# Side-chain and backbone recognition of MabA by a nanobody

The site examined on MabA, a bacterial 3-oxoacyl-[acyl-carrier-protein] reductase, combined helices, strands and loops and was rich in nonpolar residues. Such a surface poses a problem of balance: a binder must displace water from it without burying polar groups that find no partner. Nothing was measured here, and all structures and effects on binding were computational predictions.

Target sequence: MNAAGWDRTDQFLNATPEFAEKVVAINYLGPVHMCSAFLPGMIEAGGGRVVNLASDAGRVGSAGETIYAGAKGGVIALTKSLAREMARHQITVNCVCPGPTDTPLFAAQPEKLKEALVKAIPFRRLARPEEVAAPVLFFASDAASFITGQVISVSGGLTMAG

Starting nanobody sequence: DVQLVESGGGLVQAGGSLRLSCAASGFTVGDSLMYWGRQAPGKGREWVSGIIPNSDGTAYASSVKGRFTISRDNAKNTLYLQMNNLKPEDTALYYCVKNPGNIILVRRGGDIFGYWGQGTQVTVSS

Computed backbone of the complex, before any changes:
């Protein structure tokens, strides 16, 4: 499975059961399986850090990505529940939700879509890749030792959720 | 089947340079969180440098920042580590590592879980 997740934009009513199952398996059960496989070793080591990569779609919804948004919402909830369970083991569990980022995939989108998206971002620009990486690395570091169960959007203000 | 094959190691004098390569199969390097780890003689494995999927976002351990550069070539499905100004303390077995998903798991001591290759030896003489 790839680390970015998997989705295809379409209306909800066009989704097949097979598509829905694949989206959930890749985007939600993938992180569940990784946590199940590796948390015992982190507990034995006396602590650690878990950083989930979700999506703003899971925080605020996204038309055309309804099933994907549900799966990523599940990752956000998983983050919070695991954070409570893992606290006694000195393991933090946090989540980063990237917004629109200056990447080749984004550059390939229609110009009208790109212009509309940038206009909607309060900072009026896309994130640079290093700006998305920085919060991930912060949550993975010892500097974040007292931060757990938290969800942060890296979106230039496009997404504001409490 | 995930396979990671490191190469490019060798013996080099302090101040020298080496470029490590990691040929990957069974997955797409550009779609994965990839990193280099190393293990010095008698020590645990440590994270060296990482690159996030679908972007140029990179990060480095403080001990190598400014000297090492991680990169990838998606057409060749290959990860690279350019190592400049090598020091004797850089002597280690260097591993290419694939992160197992949309999640980062770090245990106490800085060791990051993932699929590790067999490694390539770098020896820096003083």
């Amino acid at each position: 499975m790839n680390a970015a997740g998997w989705d295809r934009t379409d209306q909800f009513l066009n989704a097949t059961p097979e598509f829905a199952e694949k989206v959930v398996a890749i985007n939600y059960l993938g992180p569940v399986h990784m946590c199940s496989a590796f948390l015992p070793g982190m507990i034995e080591a006396g602590g650690g850090r878990v950083v989930n990569l979700a999506s703003d779609a899971g925080r605020v919804g996204s038309a055309g990505e309804t099933i994907y948004a549900g799966a990523k919402g599940g990752v956000i909830a998983l983050t919070k529940s695991l954070a409570r369970e893992m606290a006694r083991h000195q393991i933090t569990v946090n989540c980063v939700c990237p917004g629109p980022t200056d990447t080749p995939l984004f550059a390939a989108q229609p110009e009208k879509l790109k212009e509309a998206l940038v206009k909607a971002i309060p900072f009026r620009r896309l994130a640079r890749p290093e700006e998305v990486a920085a919060p991930v690395l912060f949550f993975a570091s010892d500097a974040a030792s007292f931060i757990t169960g938290q969800v942060i959007s890296v979106s230039g203000g496009l997404t504001m959720a409490g | 089947d995930v396979q990671l094959v490191e190469s490019g190691g060798g013996l080099v004098q302090a101040g020298g340079s080496l470029r490590l390569s990691c040929a990957a199969s069974g997955f797409t390097v550009g779609d994965s969180l990839m990193y280099w780890g190393r293990q010095a003689p008698g020590k645990g494995r440590e994270w060296v440098s990482g690159i996030i999927p679908n972007s140029d976002g990179t990060a480095y351990a403080s001990s190598v920042k400014g000297r090492f550069t991680i990169s990838r070539d998606n057409a060749k499905n290959t990860l690279y580590l350019q190592m400049n100004n090598l020091k004797p303390e850089d002597t280690a077995l260097y591993y290419c590592v694939k992160n197992p998903g949309n999640i980062i798991l770090v245990r106490r001591g800085g060791d990051i879980f993932g699929y590790w290759g067999q490694g390539t030896q770098v020896t820096v003489s003083s």

Both chains were numbered sequentially, without an antibody scheme. Each design was built on and compared with the best so far, termed the template. Initially this was the starting nanobody, which could not be placed reliably on MabA.

## CDR3 and the neighbouring loops

The first design combined p.Ile104Phe, p.Leu105Glu and p.Arg107Leu in CDR3, and the predicted outcome was a decline in binding. Neither it nor the template had a dependable pose, so contacts offered no explanation.

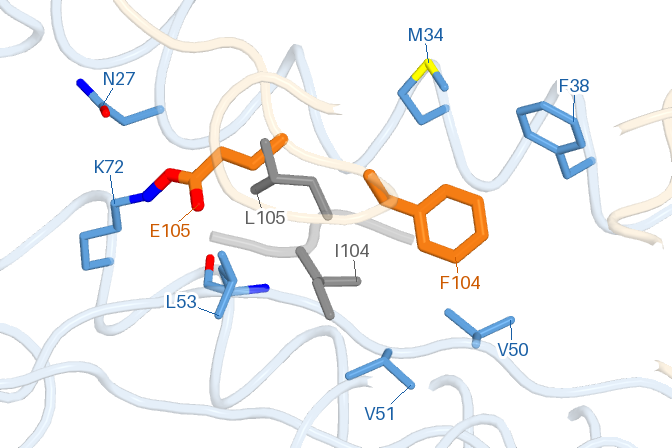
Binder p.Ile104Phe and p.Leu105Glu near target Met34, Phe38 and Val51, with the old binder overlaid on the new pose, old side chains gray, new ones orange and target residues blue. Only one of the repeated predictions is pictured each time, with dashes for its possible hydrogen bonds; the text counts only contacts that most of the models share.

The replacement p.Ile103Asn was predicted to improve binding, and this design became the template. A defined pose emerged in which Asn103 lay against target Pro31, Met34 and Asn52, hydrogen-bonding to Asn52 and the Pro31 backbone. Isoleucine's side chain cannot form such bonds, which suggested that the amide anchored CDR3.

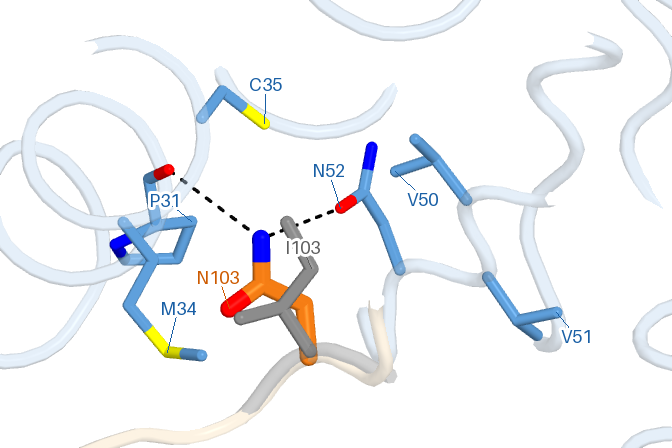
Binder p.Ile103Asn with target Pro31, Met34 and Asn52.

In CDR2, p.Ile52Thr was likely a major setback, according to the model. Ile52 had only grazed target Pro129 and Ala133, yet with threonine the pose became uncertain. A smaller, more polar side chain may have suited this nonpolar patch poorly.

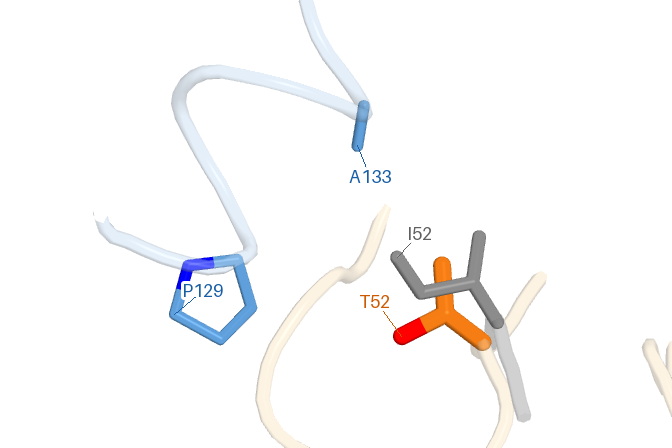
Binder p.Ile52Thr near target Pro129 and Ala133, overlaid on the earlier design's pose.

For p.Ser32Tyr with p.Phe113Leu, the prediction was a gain of affinity, and both were carried forward. CDR1 position 32 made no persistent contact before or after, while Leu113 took over phenylalanine's packing against target Phe38 and Met42. Elsewhere, binder Asn99 and Tyr115 reached target Met34 and binder Asn54 bonded to the target Gly5 backbone, although some packing was lost. Neither replacement could be credited alone.

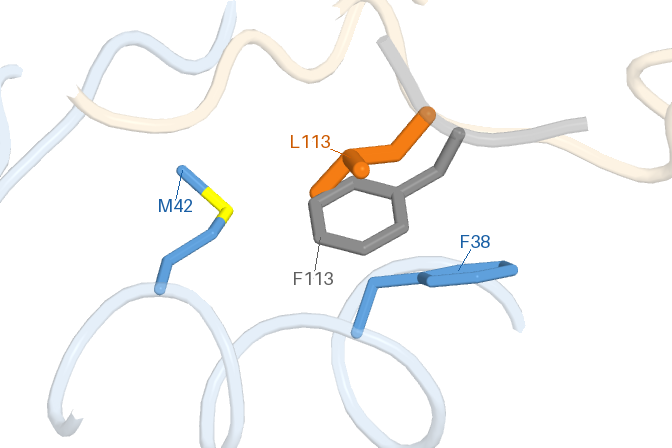
Binder p.Phe113Leu with target Phe38 and Met42.

## The strand-facing stretch of CDR3

With p.Ile104Asp and p.Arg108His, the complex was expected to form far less readily. Ile104 and Arg108 had paired through their backbones with target Val51 and Gly47, respectively, and Arg108 had also lain along target Ala45 to Gly47. No reliable pose remained, perhaps because of the cost of burying aspartate or the shorter reach of histidine.

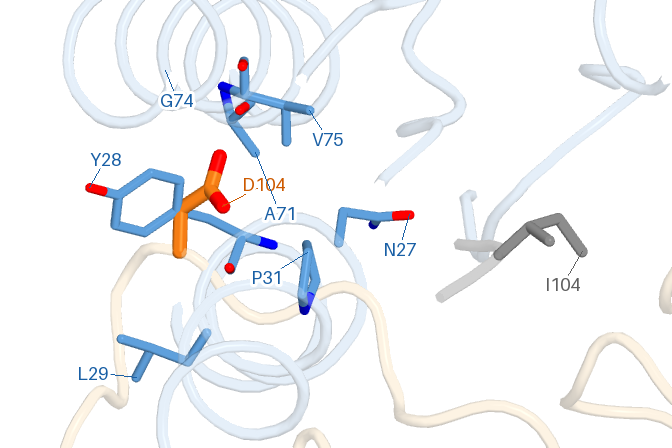
Binder p.Ile104Asp near target Asn27, Tyr28 and Pro31, overlaid on the earlier design's pose.

Together, p.Gly57Leu, p.Val106Ile and p.Tyr115Arg appeared in the model to impair binding severely. Leu57 added packing against target Pro129 and Val132, and Ile106 reached target Ala140 while keeping the backbone bond to target Arg49. However, Arg115 gave up tyrosine's contacts with target Met34 and Phe38, and binder Leu105 left target Cys35. These nonpolar losses may have outweighed the additions.

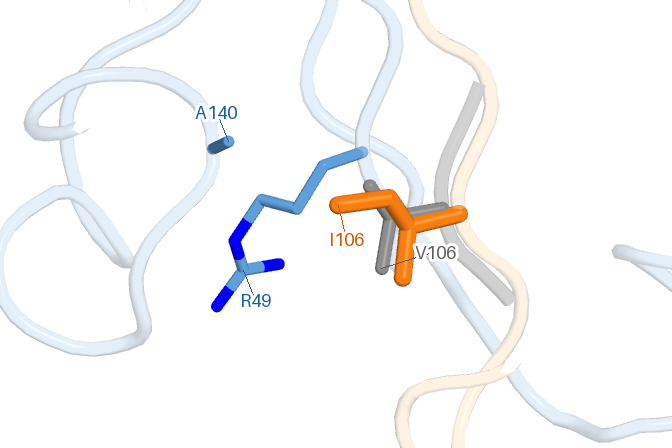
Binder p.Val106Ile with target Arg49 and Ala140.

The next design carried p.Asp31Thr, p.Asn102Ser and p.Asn103Arg, and the computed outcome was a steep decline. The pose could no longer be assigned. Binder Asp31 and Asn102 had made only glancing contacts, so a plausible cause was the long, charged arginine in place of the amide that had bonded to target Asn52.

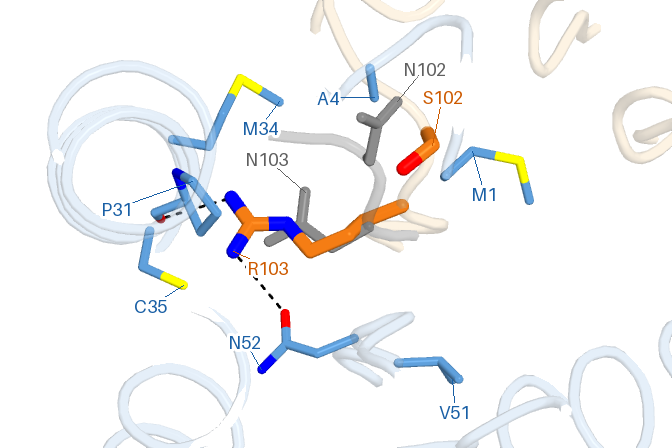
Binder p.Asn103Arg and p.Asn102Ser near target Pro31, Met34 and Asn52.

The pair p.Ile104Met and p.Val106Tyr was predicted to weaken binding greatly. Backbone bonds to target Val51 and Arg49 survived, and Tyr106 added packing against Arg49, so the contacts did not explain the result. Both original residues were β-branched, which may have favored an extended strand.

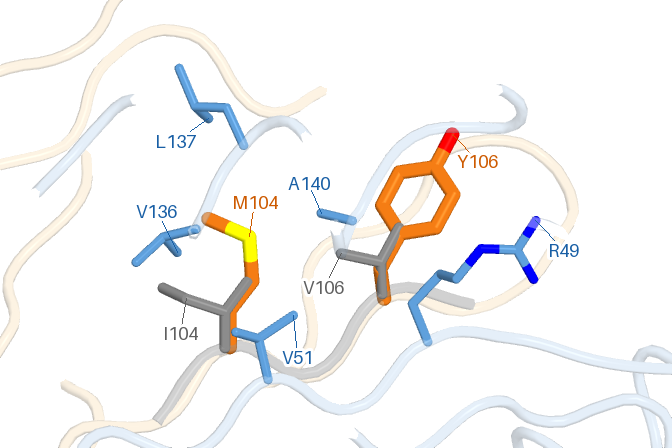
Binder p.Val106Tyr and p.Ile104Met with target Arg49, Val51 and Ala140.

## The surface around target Met34 and Trp6

Combining p.Asp31Pro with p.Pro100Asn was a predicted improvement, and gave the new template. Binder Pro31 rested against target Trp6, which aspartate had merely brushed, consistent with proline's tendency to stack on aromatic rings. Asn100 retained proline's contact with target Met34, and binder Asn103 regained its hydrogen bond to the target Pro31 backbone. The separate contributions were unresolved.

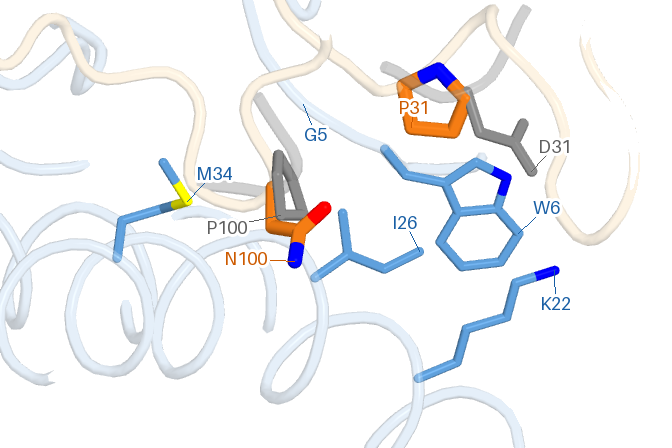
Binder p.Pro100Asn and p.Asp31Pro with target Trp6 and Met34.

For p.Leu33Tyr with the reversion p.Asn100Pro, the prediction was a large loss of affinity. Position 100 still met target Met34, but in CDR1 Tyr33 did not maintain leucine's packing against target Leu53. The lost aliphatic contact, the restored backbone constraint, or both could have been responsible.

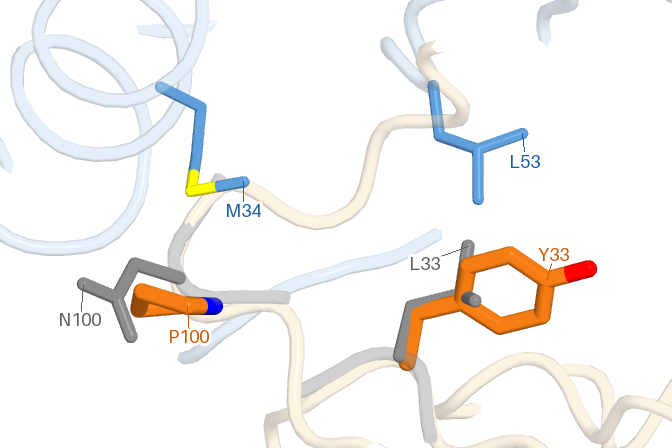
Binder p.Asn100Pro and p.Leu33Tyr with target Met34 and Leu53.

After p.Ile52Ala and p.Gly114Ala, the complex was predicted to form much less readily. Alanine at 52 lost isoleucine's contact with target Leu53, while position 114 remained marginal to target Met34 and Phe38. The pose shifted, giving CDR3 new hydrogen bonds but separating binder Pro31, Trp47 and Pro53 from target Trp6, Leu137 and Ala4, respectively.

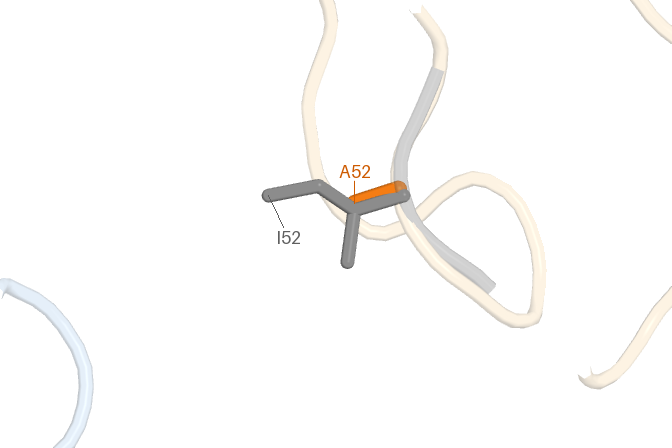
Binder p.Ile52Ala, with the old binder overlaid on the new pose and no target residue near enough to draw.

In the model, p.Asn99Arg with p.Gly114Leu appeared to impair binding sharply. Arg99 lost asparagine's packing against target Met34, and Leu114 only skimmed target Phe38. The pose again shifted away from target Trp6, Leu137 and Ala4. Since both shifted designs replaced Gly114, its small size or flexibility may have mattered.

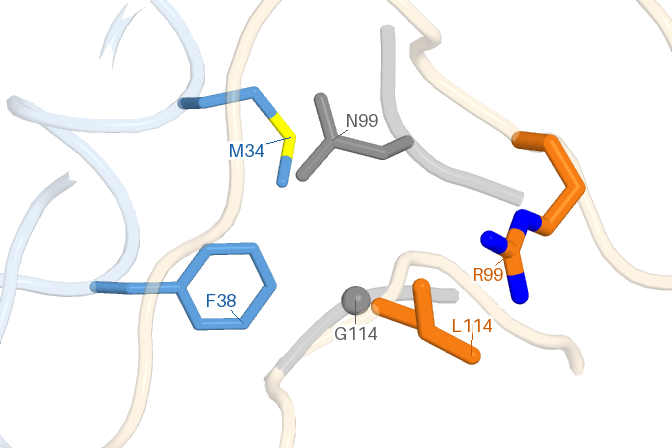
Binder p.Gly114Leu and p.Asn99Arg with target Met34 and Phe38.

Another design introduced p.Asn100His, p.Asn103Asp and p.Arg107Tyr, and the predicted outcome was a severe decline. With no trustworthy pose, the former contacts of Asn100 with target Met34, and of Arg107 with target Met42 and Ala45, could not be followed. Aspartate resembles asparagine in shape but cannot donate a side-chain hydrogen bond to a backbone carbonyl, which may have undone the anchor at 103.

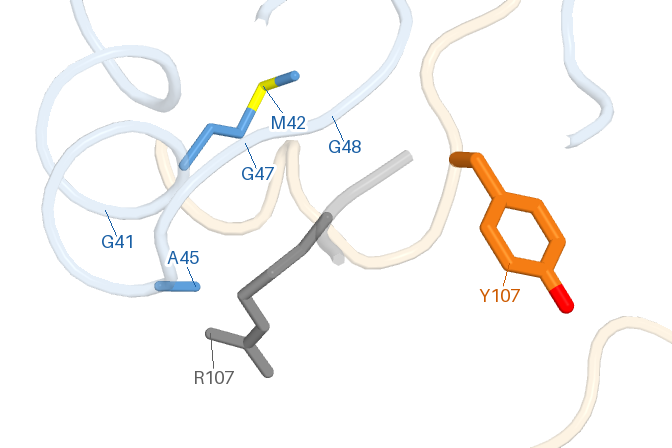
Binder p.Arg107Tyr near target Met42 and Ala45, overlaid on the earlier design's pose.

## CDR2 and the flanks of CDR3

The CDR2 replacements p.Ile52Phe, p.Asp56Ser and p.Thr58Val were predicted to improve binding, and all entered the template. Phe52 extended isoleucine's contact with target Leu53 to Val132, Ala133 and Val136. Ser56 lost aspartate's contact with target Thr103 but hydrogen-bonded to the target Ala3 backbone. Where threonine had been peripheral, Val58 packed and paired its backbone with target Pro129. Fuller nonpolar coverage plausibly helped, although no replacement was isolated.

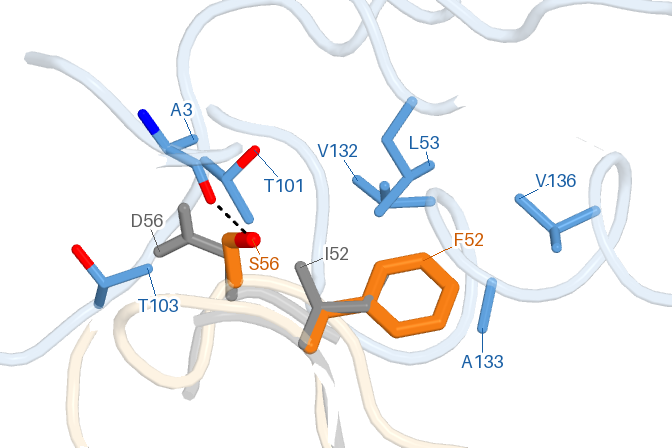
Binder p.Asp56Ser and p.Ile52Phe with target Ala3, Leu53, Val132, Ala133 and Val136.

In CDR3, p.Asn99His, p.Ile104Leu and p.Tyr115Pro were expected to be a large setback. His99 still met target Met34, and Leu104 kept the backbone bond to target Val51. Pro115, however, lost Met34 and scarcely reached target Phe38, again suggesting that the tyrosine ring mattered.

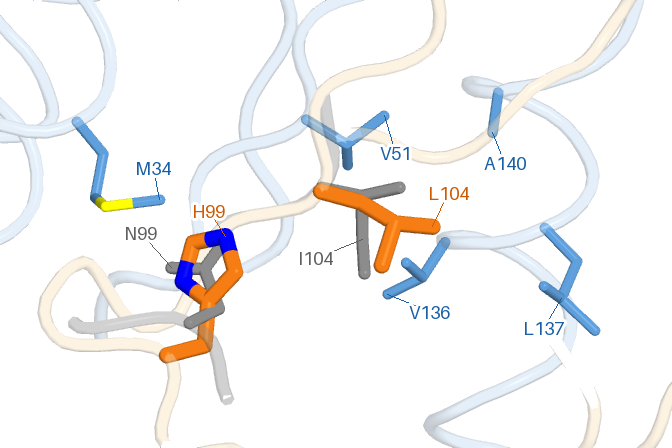
Binder p.Ile104Leu and p.Asn99His with target Met34, Val51 and Val136.

For p.Pro53Trp with p.Arg108Gly, the prediction was a loss of affinity. Trp53 stayed on target Ala4 but traded target Leu53 for Ala3 and Leu105. Its bulk may have displaced CDR2, since binder Phe52, Asn54 and Val58 lost contacts with target Val136, Gly5 and Pro129, respectively. Gly108 preserved the backbone bond to target Gly47 but not arginine's packing.

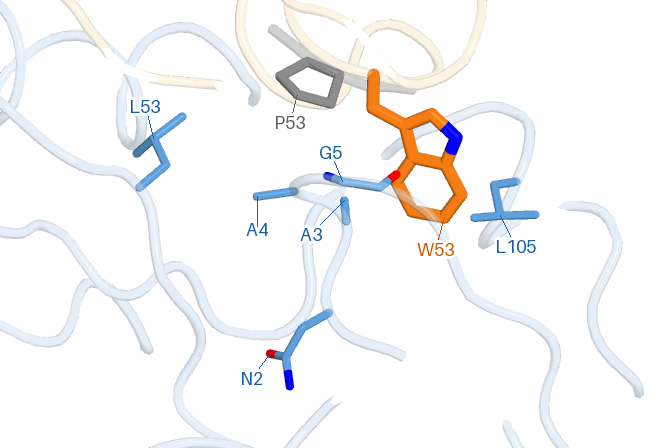
Binder p.Pro53Trp with target Ala3, Ala4, Leu53 and Leu105.

## The assembled interface

The best design carried p.Asp31Pro, p.Ser32Tyr, p.Ile52Phe, p.Asp56Ser, p.Thr58Val, p.Pro100Asn, p.Ile103Asn and p.Phe113Leu. It was predicted to bind far better than the starting nanobody, through a confidently modelled interface.

Final sequence: DVQLVESGGGLVQAGGSLRLSCAASGFTVGPYLMYWGRQAPGKGREWVSGIFPNSSGVAYASSVKGRFTISRDNAKNTLYLQMNNLKPEDTALYYCVKNNGNNILVRRGGDILGYWGQGTQVTVSS

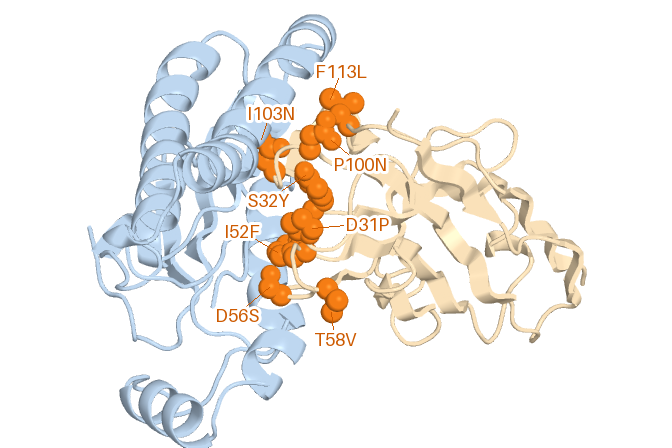
The final complex, with the target pale blue, the binder pale orange and side chains that differ from the start as orange spheres.

The predictions favored an extended CDR3 whose backbone at 102, 104, 106 and 108 paired with target Leu53, Val51, Arg49 and Gly47, anchored by a neutral amide at 103 facing target Asn52. Around it, they favored nonpolar packing: binder Leu105, Leu113 and Tyr115 over the target's Met34 to Met42 helix, Phe52 against target Leu53 and the Val132 to Val136 helix, and binder Pro31 on target Trp6. Small polar residues at binder positions 54 and 56 suited the target's N-terminal backbone.

The predictions disfavored a smaller or polar residue at binder position 52, charge at 103, added bulk at 53 or 114, and replacement of Leu33, Ile104 or Tyr115. Most of these cautions came from combined replacements and were therefore tentative. Only the preferences for asparagine over isoleucine at 103, and isoleucine over threonine at 52, rested on single replacements.